Researcher: The target is a bacterial TfoX N-terminal domain-containing protein: MPYNKEIEDRIDALIRTWPNIDKKKMFGGICYLINGNMCFGIWKDYLIVRASVETTGKKLQEKHVKPFDITGKPMKGWFMVEQEGWRTPEDLGVWLTIGKDFALTLPEK

The starting minibinder is: QLKRKYTVDDVSEIFFDDAKEAKDFLKKLEGQKNFAELIKELKSRLKTMKKRFKKEGMDDEDKKQFKELLKLFDEVEKRQ

Predicted structure:
């Protein structure tokens, strides 16, 4: 598996009480969904985060944030964060909340 | 609640969990004038992902996921 399971353990500890969250393996990574909508995930050593196009554009200006371009082009509304950007549980929680809050604006699937 | 026309840019935000989700999404697109263009774009992105994952090592589950999705897009494209 081309993803870091230690990241999965850290995420699972933080979201243990979040309602309506599911986890699925896909494309060599792990994807988390809230009400059936992807919110964040893990690929290799990266945290993958979904957000609005506007938020994504702003976050790409921050240190340790990279375009998510696994499809050959940067995916609008998605970015990835290097481990240095979420070393503490508090920092990780901020990224996860960004993905959660965006996914909650979407129609339930 | 409704929606509406997807552009090539709109599909750049979409991941499919599996072939079932992809099939359901493609059914929503079937009335659109740009359906063939959307299928081509989605198929192209999937091929690029597969190429990158092939270089990094794919397990059997990843291979199966790519195979099922590519087969679906090929079948839908043929119905054009």
């Amino acid at each position: 598996m081309p993803y870091n399971k230690e990241i999965e353990d850290r995420i699972d500890a933080l979201i243990r009480t979040w309602p309506n969250i599911d986890k699925k393996k896909m494309f060599g990574g792990i994807c988390y969904l809230i009400n059936g909508n992807m919110c964040f995930g893990i690929w290799k050593d990266y945290l993958i985060v979904r957000a609005s196009v506007e938020t994504t554009g702003k976050k790409l200006q921050e240190k340790h944030v990279k375009p998510f371009d696994i499809t050959g082009k940067p995916m609008k509304g998605w970015f990835m964060v290097e481990q240095e950007g979420w070393r503490t549980p508090e920092d990780l929680g901020v990224w996860l909340t960004i993905g959660k809050d965006f996914a909650l604006t979407l129609p339930e699937k | 609640q409704l929606k509406r026309k997807y552009t090539v840019d709109d599909v750049s935000e979409i991941f499919f969990d599996d072939a079932k989700e992809a099939k359901d999404f493609l059914k929503k697109l079937e009335g659109q004038k740009n359906f063939a263009e959307l299928i081509k774009e989605l198929k192209s992105r999937l091929k690029t992902m597969k190429k990158r994952f092939k270089k990094e090592g794919m397990d059997d589950e990843d291979k199966k996921q790519f195979k099922e999705l590519l087969k679906l897009f090929d079948e839908v494209e043929k119905r054009q």

Modeller: Nothing here is measured; all structures and effects on binding are computed predictions.

Researcher: Take Ile14Trp, Arg45Trp and Glu56Asp. Binder Ile14 grazes target Met75, Arg45 rests on target Thr71 near the like-charged Lys73, and Glu56 lies against target Lys44, forming a salt bridge. Is this mutant predicted to bind weaker or stronger than the start, our reference?

Modeller: Probably neither, so the reference stays. Trp14 grazes target Lys109, Trp45 keeps the Thr71 contact, and Asp56 keeps the bridge. Binder Glu13 trades target Lys76 and Trp78 for Lys109, so gains and losses may cancel.

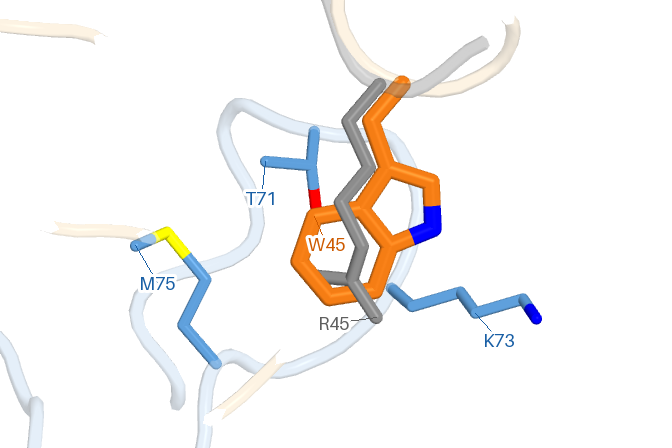
Arg45Trp, with the old side chain gray, the new one orange, and target Thr71, Lys73 and Met75 blue. These views use one predicted model apiece and draw its polar contacts as dashes; a bond that most other predictions lack is treated as absent in the text.

Researcher: Would Glu13Arg with Phe15Arg be worth keeping? Glu13 touches target Lys76 and hydrogen-bonds through its backbone to Trp78. Phe15 sits among target Met26, Met38, Phe68, Ile70, Met75 and Trp78.

Modeller: No, predicted binding declines, and no reliable pose emerges. Arginine plausibly suits neither that greasy patch nor the nearby lysine, though the swaps' effects can't be separated.

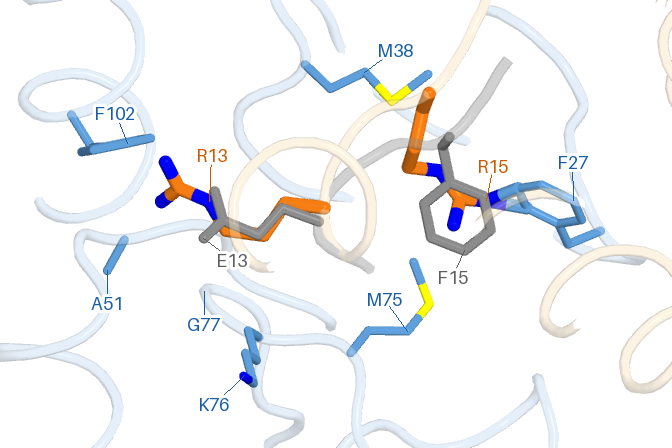
Phe15Arg and Glu13Arg, with target residues including Phe27, Met38, Met75 and Lys76.

Researcher: Would you expect weaker binding from Arg45His, on helix 3 beside target Thr71 and Lys73?

Modeller: No, comparable binding is expected, and the reference stands. Histidine still meets Thr71 and removes the like-charge pairing, which suggests that repulsion costs little.

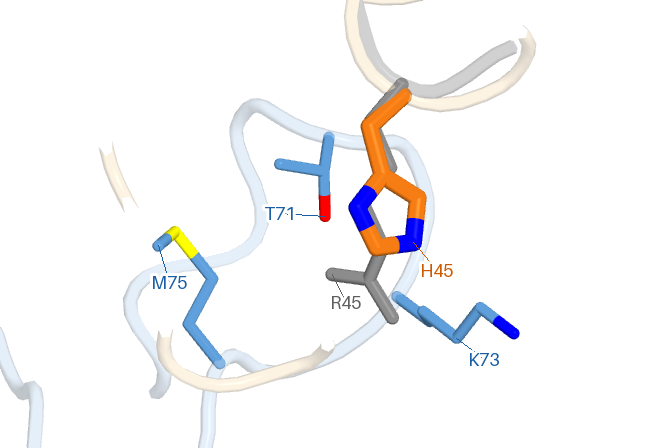
Arg45His beside target Thr71, Lys73 and Met75.

Researcher: Binder Thr48 touches target Thr71, while Arg52 holds target Asp69 by a salt bridge and a hydrogen bond to its backbone. Do Thr48Glu and Arg52Lys together weaken or strengthen predicted binding?

Modeller: It is roughly equal, so neither is kept. Glu48 meets target Gly72, and Lys52 leans on Asp69 and Ile70 without those polar bonds. A new hydrogen bond from binder Arg45 to target Thr71's backbone may help compensate.

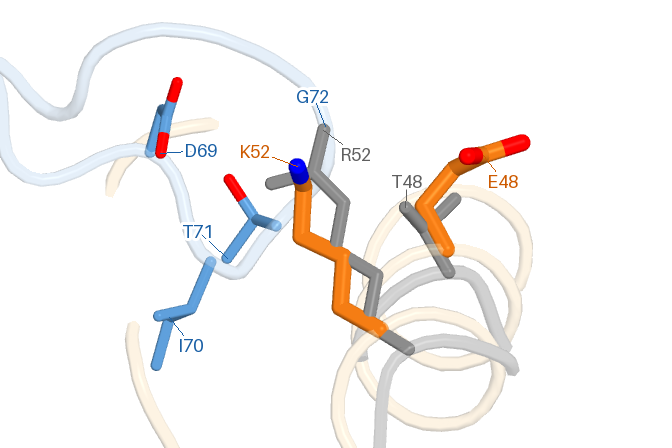
Arg52Lys and Thr48Glu with target Asp69, Ile70, Thr71 and Gly72.

Researcher: Is Phe15Tyr with Leu46Met worth adopting? Phe15 occupies the target's hydrophobic patch, and Leu46 has no lasting target contact.

Modeller: No, modelled binding falls, and the binder can't be placed with confidence. Burying tyrosine's hydroxyl may be costly, or Met46 may disturb the binder's own packing.

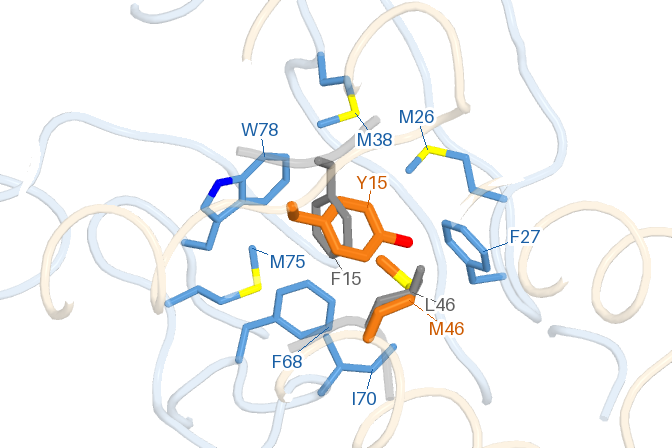
Phe15Tyr and Leu46Met, with target residues including Met38, Phe68, Met75 and Trp78.

Researcher: Should we anticipate weaker binding from Glu56Asp alone, shortening the partner of target Lys44?

Modeller: No, similar binding is predicted, and Glu56 stays. Aspartate loses the packing but retains the salt bridge, so the extra length seems dispensable.

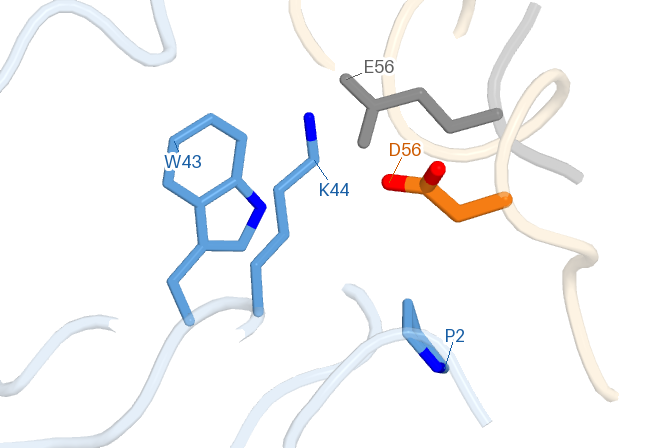
Glu56Asp with target Pro2, Trp43 and Lys44.

Researcher: Consider Arg45Tyr, Met49Lys and Leu69Phe. Arg45 touches target Thr71, Met49 nestles against target Phe27, Ile70 and Thr71, and Leu69 also meets Phe27. Weaker or stronger?

Modeller: Weaker, the prediction says, with no dependable pose. A charge replacing Met49 among nonpolar groups is a plausible cause, but the other swaps could contribute.

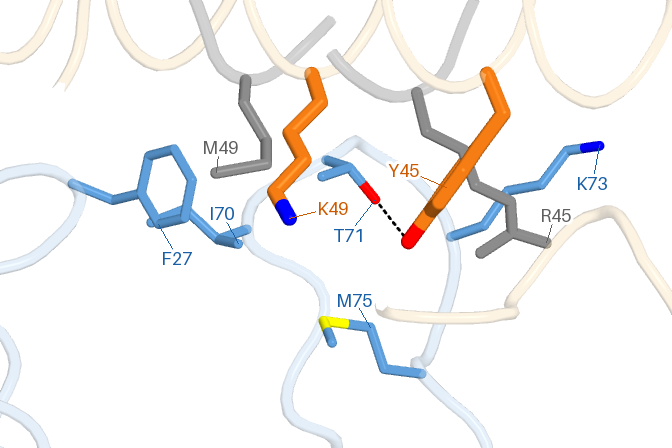
Met49Lys and Arg45Tyr with target Phe27, Ile70, Thr71, Lys73 and Met75.

Researcher: Would Phe15Gln, Glu21Ser and Gln65Arg be worth keeping? Phe15 fills the hydrophobic patch, Glu21 pairs with target Lys109, and Gln65 hydrogen-bonds to target Phe27's backbone.

Modeller: Not especially; computed binding barely changes, so they are dropped. Gln15 only brushes target Met38 and Met75, and Ser21 has no steady partner. Arg65 lies against target Phe27 and Lys25 despite the latter's charge, while binder Asp59 and Asp62 hydrogen-bond to target Met1's backbone. These gains may offset the lost ring.

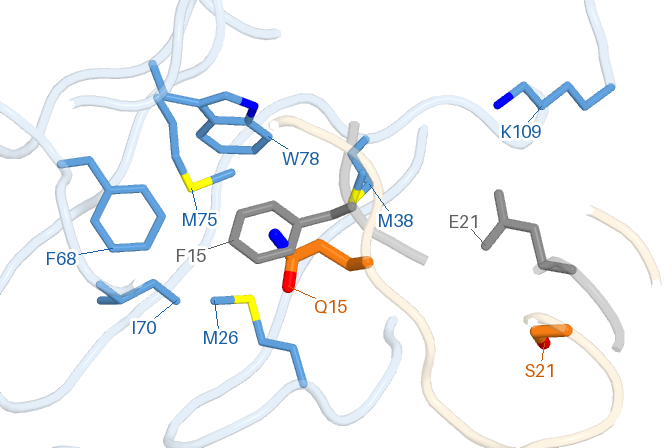
Phe15Gln and Glu21Ser, with target residues including Met38, Met75 and Lys109.

Researcher: Binder Glu41 forms a salt bridge with target Lys73. Would you expect Glu41Asp to bind less well?

Modeller: No, comparable binding is expected, leaving the reference unchanged. The shorter acid loses the bridge, which apparently contributes little.

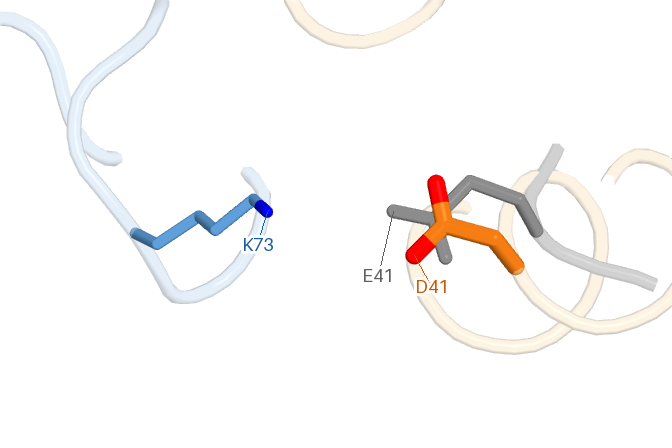
Glu41Asp with target Lys73.

Researcher: Binder Phe53 contacts target Phe27, Trp43 and Ile70, and Gln65 bonds to Phe27's backbone. Is Phe53Ile with Gln65Arg predicted to bind weaker or stronger?

Modeller: Stronger, most likely, and this becomes the reference. Ile53 keeps Phe27 and Ile70, while Arg65 lies along target Met26 and Phe27. Binder Asp62 also gains Met26. A compact hydrophobe and arginine's long chain may fit better around Phe27, but neither earns the credit alone.

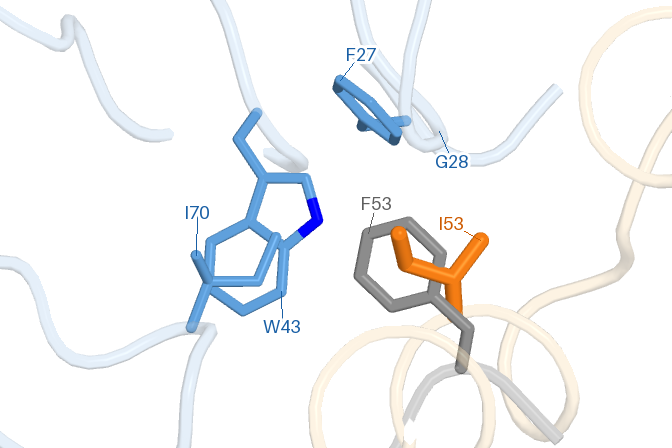
Phe53Ile with target Phe27, Gly28, Trp43 and Ile70.

Researcher: Glu56 still rests against target Lys44 in a salt bridge. Is Glu56Asp worth adopting on this reference?

Modeller: Not really; predicted binding hardly moves. Asp56 now only grazes Lys44, suggesting that this pairing matters little.

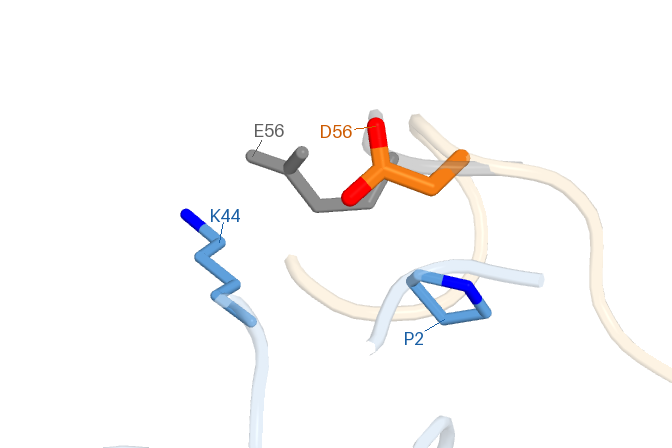
Glu56Asp with target Pro2 and Lys44.

Researcher: Would you anticipate weaker binding from Asp9Pro, Phe15Ser and Glu56Trp? Asp9 brushes target Lys76, Glu56 pairs with target Lys44, and Phe15 covers the hydrophobic patch, now including target Phe27.

Modeller: Yes, weaker binding is anticipated. The pose shifts: Pro9 makes no steady contact, Ser15 meets target Met26 and Phe27, and Trp56 leans on Lys44 and hydrogen-bonds to target Pro2's backbone. Serine probably leaves the patch underfilled, and proline may strain helix 1.

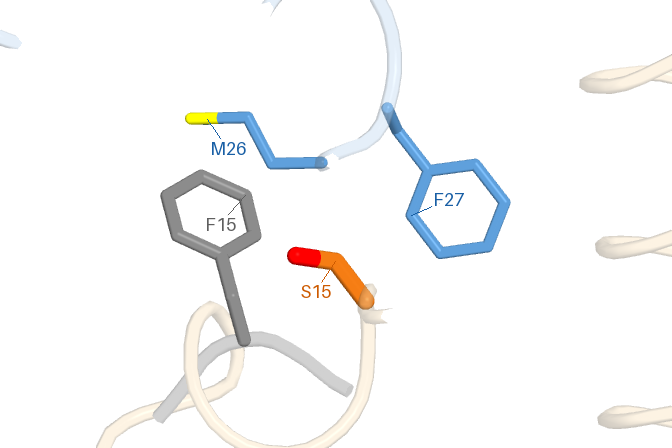
Phe15Ser with target Met26 and Phe27, the old binder laid onto the new pose.

Researcher: And Phe15Ser with Phe66Val, replacing the rings on that patch and on target Phe27? Weaker or stronger?

Modeller: Weaker, by prediction. Ser15 merely skims target Met38, and Val66 loses steady contact. Lost hydrophobic packing is the likely reason, at either site or both.

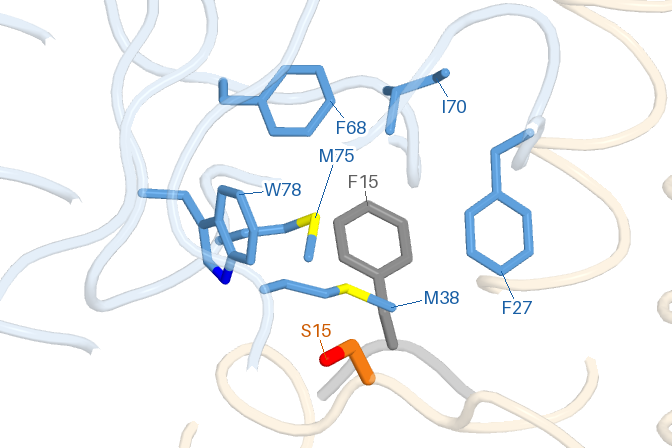
Phe15Ser with target Phe27, Met38, Phe68, Ile70, Met75 and Trp78.

Researcher: Binder Leu69, on helix 4, now only grazes target Phe27. Would Leu69Lys be worth keeping?

Modeller: Yes, predicted binding improves greatly, making this the reference. Lys69 itself has no steady target contact. On binder helix 1, Asp9 gains a hydrogen bond to target Lys76's backbone, Ser12 one to target Trp78, and Glu13 a salt bridge to target Arg50. Meanwhile Phe15 leaves target Phe27 and Met38. Lysine may act indirectly, by changing how helix 1 sits.

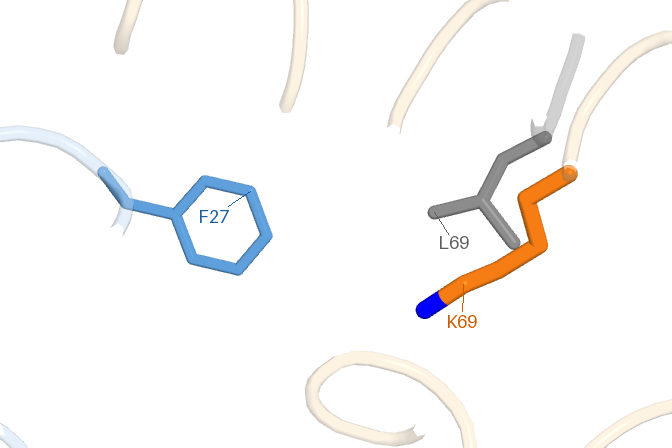
Leu69Lys with target Phe27.

Researcher: With Lys69 in place, would you expect Glu56Asp, still against target Lys44, to weaken binding?

Modeller: No, comparable binding is expected, and Glu56 remains. The bridge survives without the packing, so either acid seems adequate.

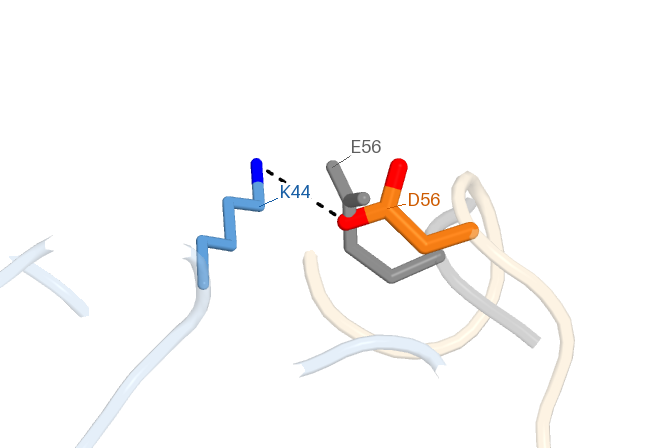
Glu56Asp with target Lys44.

Researcher: Consider Asp17Ser, Phe25Gln and Leu29Ile. Asp17, in a binder loop, currently pairs with target Lys109. Phe25 and Leu29, on helix 2, have no steady target contact. Weaker or stronger?

Modeller: Stronger in the prediction, so all three are kept. None of the new residues steadily touches the target, so the contacts don't explain the gain.

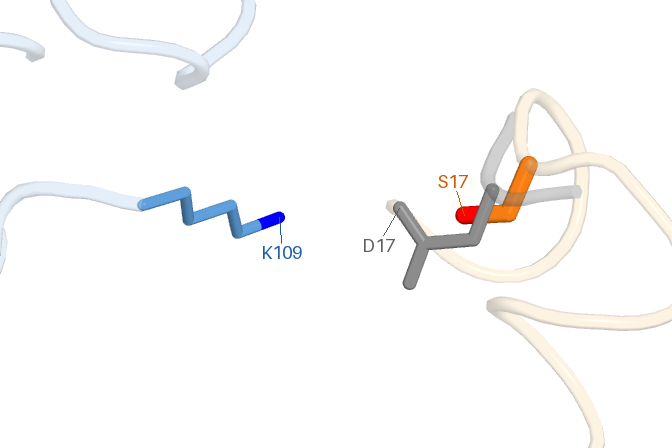
Asp17Ser with target Lys109.

Researcher: Which design is best overall?

Modeller: The one carrying Asp17Ser, Phe25Gln, Leu29Ile, Phe53Ile, Gln65Arg and Leu69Lys. It has a confidently modelled interface and is predicted to bind far better than the start: QLKRKYTVDDVSEIFFSDAKEAKDQLKKIEGQKNFAELIKELKSRLKTMKKRIKKEGMDDEDKKRFKEKLKLFDEVEKRQ

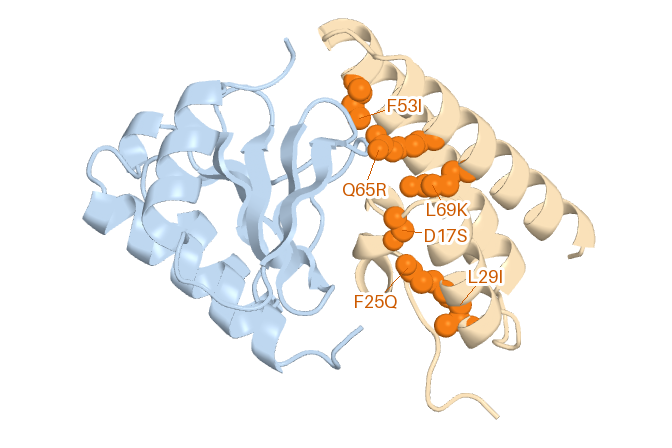
The final complex, with the target pale blue, the binder pale orange, and side chains that differ from the start as orange spheres.

Researcher: What does this target want from a binder?

Modeller: The predictions favor nonpolar cover for two neighbouring surfaces. Binder Met49, Ile53 and Phe66 gather around target Phe27, with the first two also reaching Ile70. Helix 1 supplies aromatic rings: in the final design, Phe16 covers target Met38, Phe68, Ile70, Met75 and Trp78, while Phe15 rests on Thr71 and Met75.

Polar partners surround these surfaces. Binder Asp62 and Arg65 hydrogen-bond to the target backbone around Phe27, Arg52 pairs with target Asp69, and Glu13 with target Arg50 and Lys109. Binder Asp9 and Ser12 bond to target Lys76 and Trp78, respectively. Lysine is strongly favored over leucine at binder position 69, while positions 41, 45 and 56 tolerate modest changes.

The predictions argue against putting serine, arginine or tyrosine at binder position 15, charging position 49, or shrinking Phe66, although each warning comes from combined swaps.